# Designing a minibinder against the head-to-tail stopper

Target, the head-to-tail stopper: MIDEAVLPHLVDVLTAGTRTDRYGNEVEDWASPSRQSARAWMQQQTSAEETDQRNAQIGEWTLICNPVDVDGNPLAVTGASRVEWNSSTFEVAGPAGPAWSPEELHHYEVRLRVVEG

Starting binder: GRLRLRYEDGEILTIRLRDIRRVGPNEYRSPAFVVEFGLNVEASIYITPDGRNRLIFLRDFETGEIYALLVERDPDSGELIIRAYDEDFYRHR

All structures and binding changes here come from computer predictions for each variant, not from measurements.

## The central strands and their loops

What does P25L+P49F+F57A+R59E do to the starting binder, our first template? P25 rests on target Q45 and T46, P49 grazes Q44 and T46, F57 lies against I2, I64 and H107, and R59 hydrogen-bonds to the W100 backbone.

Result: Predicted affinity decreases sharply, and the binder cannot be placed reliably. Removing a ring and reversing a charge could both hurt, but their effects are not separated.

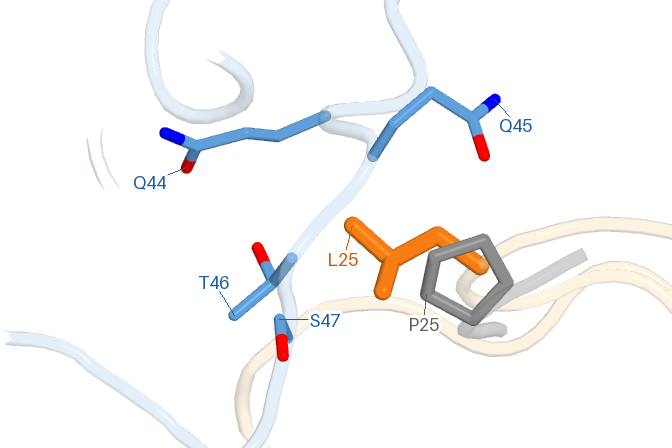
P25L near target Q44 to S47, overlaid on the template's pose, with the old side chain gray, the new one orange and target residues blue. These views use one predicted model apiece and draw its polar contacts as dashes; some don't hold up in repeat predictions, and the text doesn't count them.

How does L55A+T63W+L70I+D86S fare? Binder L55 covers target W41 and I64, T63 skims P102, L70 meets V6 and W41, and D86 hydrogen-bonds to the D3 backbone.

Result: The variant is a much poorer predicted binder, with no dependable pose. Alanine may leave W41 and I64 uncovered, and serine may be too short to reach D3.

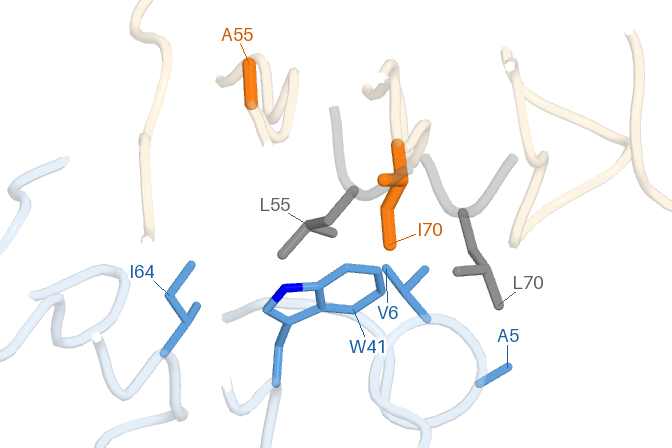
L70I and L55A overlaid on the template's pose, beside target A5, V6, W41 and I64.

What happens with L55Y+A68I+L69F+L70V? The two leucines at 55 and 70 share target W41, while binder A68 and L69 lightly touch V6, and A68 also I2.

Result: It ranks far worse, and its placement is uncertain. Three side chains grow and one shrinks, which may spoil the fit against this hydrophobic patch.

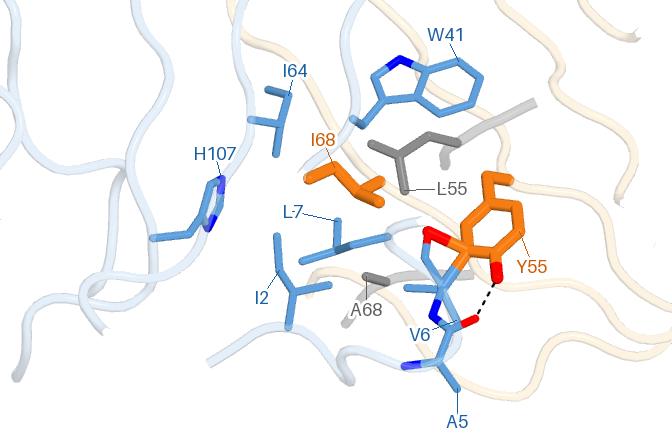
L55Y and A68I among target I2, V6, W41, I64 and H107.

Does R54M change anything? Binder R54 only brushes target W41.

Result: Predicted affinity is essentially unchanged, and the template stays. Methionine makes the same glancing contact, suggesting that the charge here contributes little.

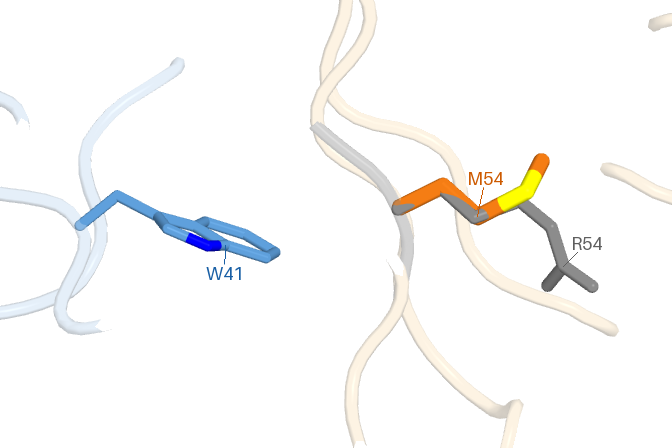
R54M beside target W41.

What about F57Y+E65A+L69V+E87M? Binder F57 contacts target I2, I64 and H107, E65 skims S101 and P102, L69 grazes V6, and E87 sits near the like-charged D3.

Result: The variant is predicted to bind far more weakly. Y57 keeps H107 and hydrogen-bonds to E109, but leaves I2 and I64; the other new residues make only faint contact. The hydroxyl may draw the ring away from its hydrophobic partners, though the accompanying mutations could also be responsible.

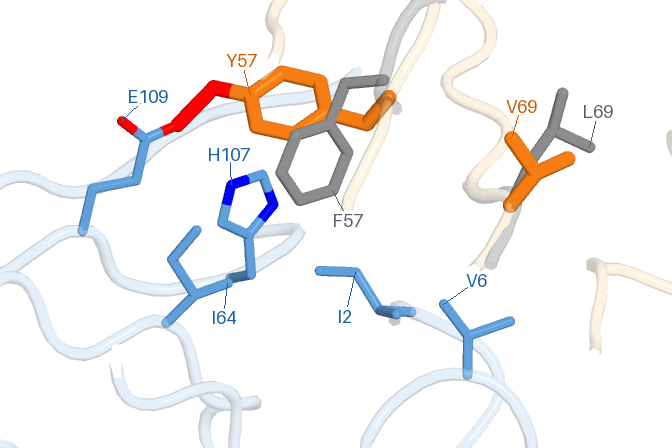
F57Y and L69V with target I2, V6, I64, H107 and E109.

## Backbone contacts and the Q43 region

What does D86L do alone? Binder D86 accepts a hydrogen bond from the backbone of target D3.

Result: Predicted affinity falls steeply. Leucine cannot make that bond and hardly reaches D3. The backbone bond from binder I66 to target H106 also disappears, so the aspartate may help position the wider interface.

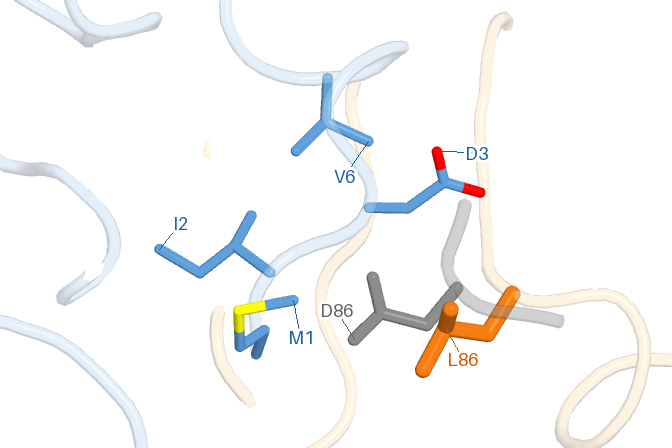
D86L beside target M1, I2, D3 and V6.

How does R59F compare? Binder R59 donates a hydrogen bond to the backbone of target W100.

Result: It is predicted to bind worse. F59 finds no lasting contact, even with a tryptophan nearby. The site seems to favor a long donor that can reach the backbone.

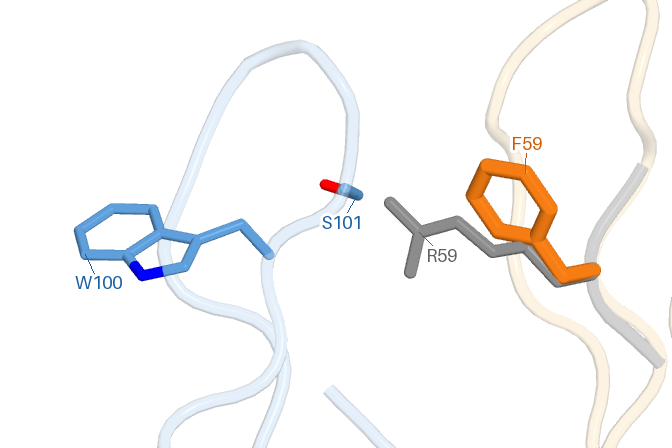
R59F near target W100 and S101.

What follows from Y46V? Binder Y46 lies against target Q43 and I64, and its hydroxyl bonds to E109.

Result: Predicted affinity decreases. Valine retains only Q43, probably because it is too short for I64 and has no hydroxyl for E109.

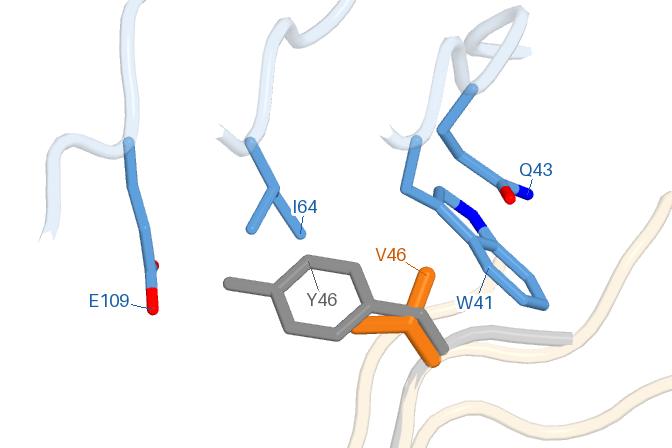
Y46V with target W41, Q43, I64 and E109.

How does R54L+F57W+L70M+Y85L rank? Binder R54 grazes target W41, F57 sits against I2, I64 and H107, L70 meets V6 and W41, and Y85 skims D3 and V6.

Result: It ranks far worse, with no trustworthy binding arrangement. Tryptophan may be too bulky at 57, but this combination cannot establish that.

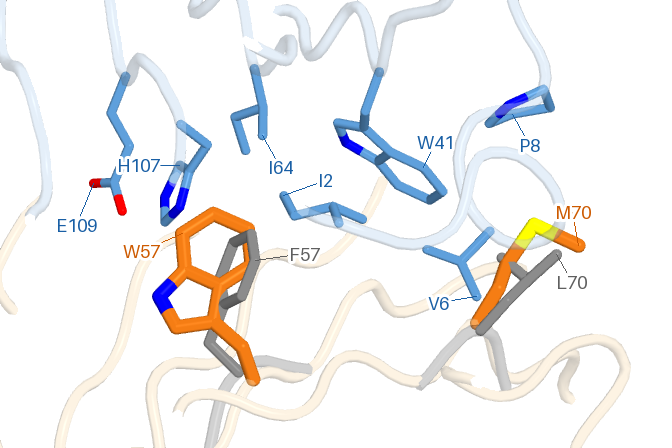
F57W and L70M among target I2, V6, W41, I64 and H107.

What is the effect of N26Y? Binder N26 sits in a loop, lightly touching target Q43, Q44 and T46.

Result: Predicted affinity increases, and this variant becomes the template. Y26 only brushes Q43, Q44 and S47, but binder P49 now rests against Q44. The larger residue may help seat the neighboring loop; its own contacts explain little.

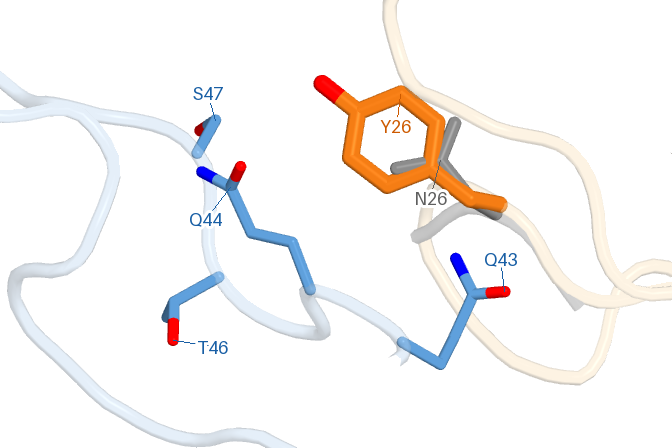
N26Y beside target Q43, Q44, T46 and S47.

## The surface around W41 and I64

What does R29V+I47T+N53G+F57I do to this template? Binder R29 skims target E109, the I47 backbone bonds to Q43, N53 grazes W41, and F57 contacts I2, I64 and H107.

Result: The variant is predicted to bind much worse, and no clear pose emerges. Glycine may loosen the strand that also carries positions 55 and 57, although no single cause is isolated.

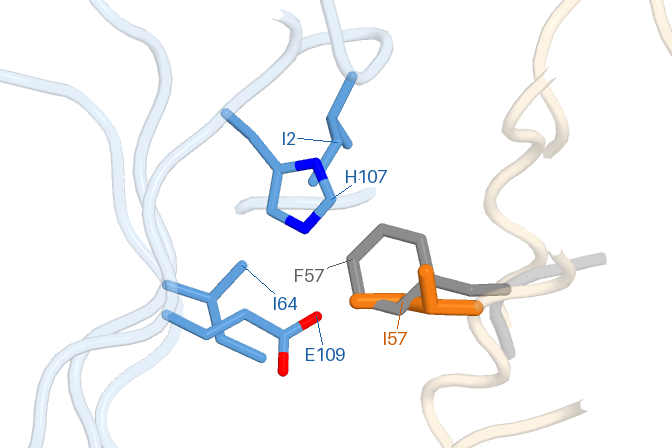
F57I with target I2, I64, H107 and E109.

And Y46F, which removes just the hydroxyl? In binder Y46, that group bonds to target E109 while the ring contacts Q43 and I64.

Result: This is a poorer predicted binder. F46 keeps the ring contacts and adds W41, but loses the E109 bond, and binder D86 now lies close to the like-charged D3. The hydroxyl appears useful in this template.

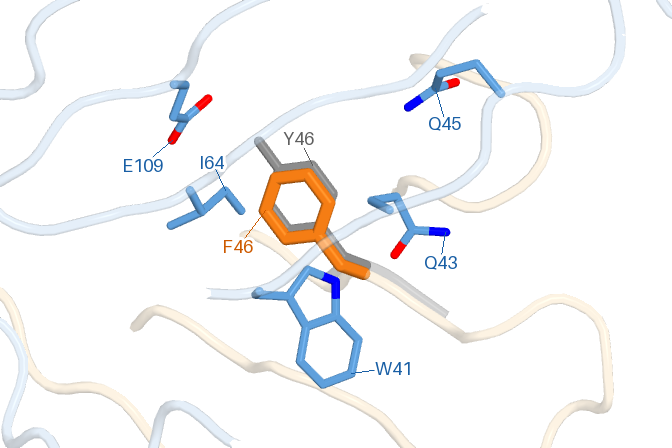
Y46F among target W41, Q43, Q45, I64 and E109.

How does L70M fare alone? Binder L70 lies against target V6 and W41.

Result: It ranks about level and is not adopted. Methionine keeps both contacts, though binder P25 loses Q45. Another flexible hydrophobic side chain seems to serve equally well.

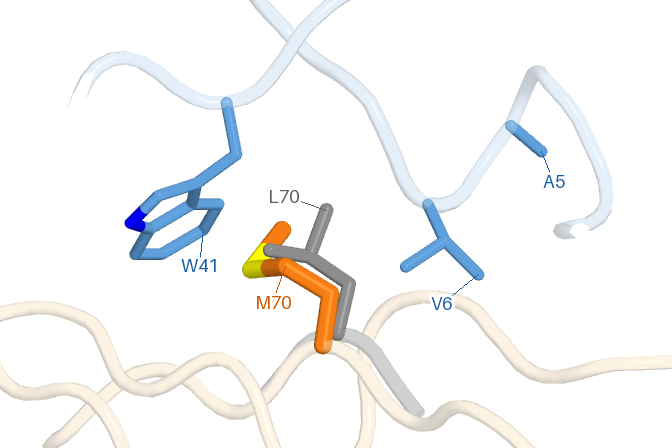
L70M beside target A5, V6 and W41.

What happens with Y46F+T48Q+F57L+Y85E? Binder Y46 contacts target Q43, I64 and E109, T48 rests on W41, F57 meets I2, I64 and H107, and Y85 grazes D3 and V6.

Result: The variant is predicted to bind more tightly, and all four mutations join N26Y in the template. Q48 keeps W41 and adds a hydrogen bond to the M42 backbone. F46 trades E109 for W41, and binder I66 gains H107, while L57 and E85 touch the target only lightly. Since Y46F alone ranks worse, its companions apparently compensate, perhaps through the Q48 bond.

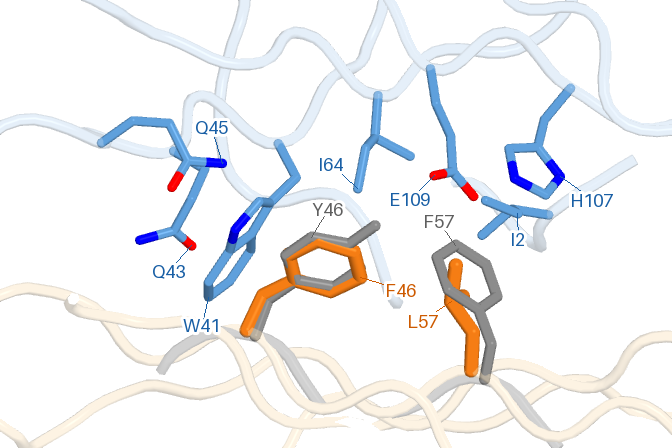
Y46F and F57L among target I2, W41, Q43, I64, H107 and E109.

## The patch from I2 to V6

What about L57I+G64N+L69Y+D86L? Binder L57 skims target I2, H107 and E109, G64 brushes W100 to P102, L69 grazes V6, and D86 bonds to the D3 backbone.

Result: Predicted affinity drops greatly. Binder I57 gains target I64, N64 meets P102, and R29 forms a salt bridge with E109. However, the D3 bond and the I66 bond to H106 both vanish, as with D86L alone, making that mutation a likely contributor.

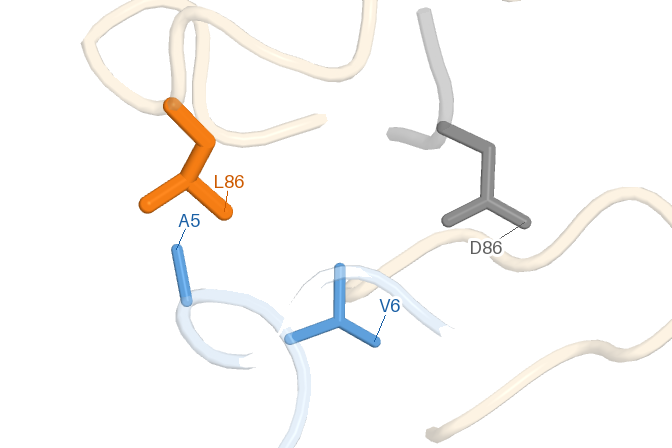
D86L near target A5 and V6, with the template overlaid on the variant's pose.

Does L70F alter the picture? In this template, binder L70 rests against target V6.

Result: Predicted binding holds about steady, so leucine stays. F70 reaches both V6 and W41, suggesting room for a ring but little reward for it.

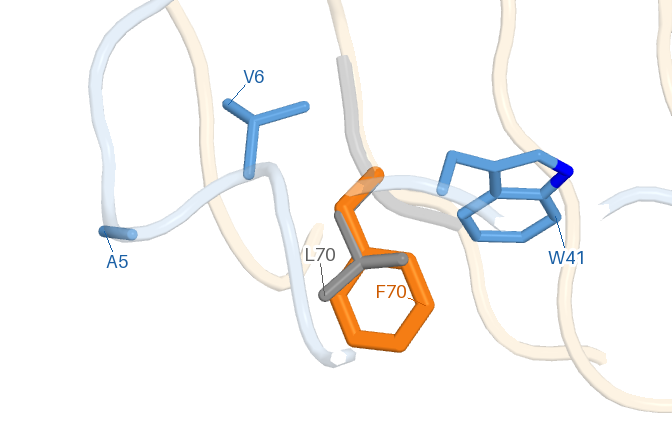
L70F beside target A5, V6 and W41.

How does E27D+P49H+E85D+E87R compare? Binder E27 hydrogen-bonds to target Q45, P49 rests on Q44, and E85 and E87 skim D3, with E85 also near V6.

Result: It is predicted to bind far more weakly. D27 and R87 find no stable partner, H49 only grazes Q44, and D85 presses against the acidic D3. Elsewhere, binder P25 loses S47, and the Q48 and I66 bonds to M42 and H106 disappear. Such scattered losses suggest a shift across the interface.

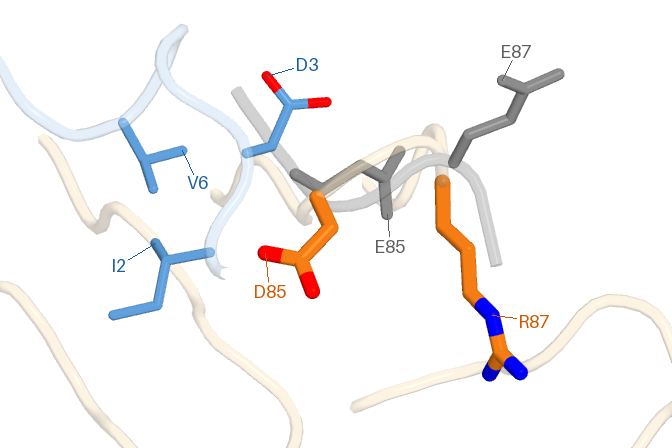
E85D and E87R near target I2, D3 and V6.

What does L55I+L57N+A68K+E87K do? Binder L55 covers target W41 and I64, L57 skims I2, H107 and E109, A68 sits against I2, and E87 brushes D3.

Result: This is a far poorer predicted binder, without a reliable pose. Asparagine and lysine beside hydrophobic I2 may be costly, as may the changed branching at 55.

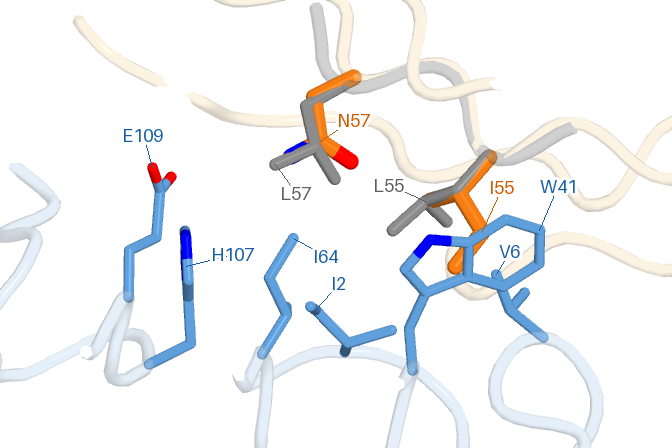
L55I and L57N overlaid on the template's pose, among target I2, W41, I64 and H107.

## What the target favors

The best predicted binder carries N26Y+Y46F+T48Q+F57L+Y85E, ranks better than the start and has a confidently modelled interface.

Final binder: GRLRLRYEDGEILTIRLRDIRRVGPYEYRSPAFVVEFGLNVEASIFIQPDGRNRLILLRDFETGEIYALLVERDPDSGELIIRAEDEDFYRHR

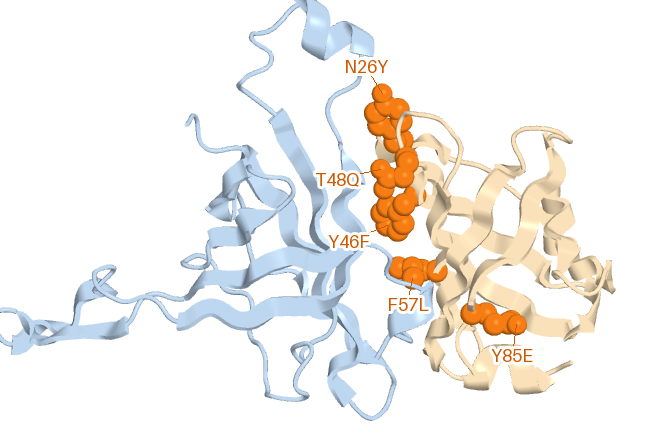
The final complex, with the target pale blue, the binder pale orange and the mutated side chains as orange spheres.

The predictions favor hydrophobic cover for target W41 and I64, supplied by binder L55 and an aromatic ring at 46. Tyrosine is preferred there as a single change, while phenylalanine works alongside Q48, L57 and E85. Binder A68, L70 and A84 cover target I2, V6 and A5, with methionine or phenylalanine also tolerated at 70. Along target Q44 to S47, the favored design uses P25, Y26, E27 and P49.

They also favor hydrogen bonds involving either chain's backbone: binder D86 to target D3, R59 to W100, Q48 to M42, I47 to Q43 and I66 to H106. Single mutations support keeping aspartate at 86 and arginine at 59, and argue against hydrophobic replacements there or valine at 46. Evidence against reshaping L55 or putting polar groups beside target I2 is less direct, because it comes only from combined mutations.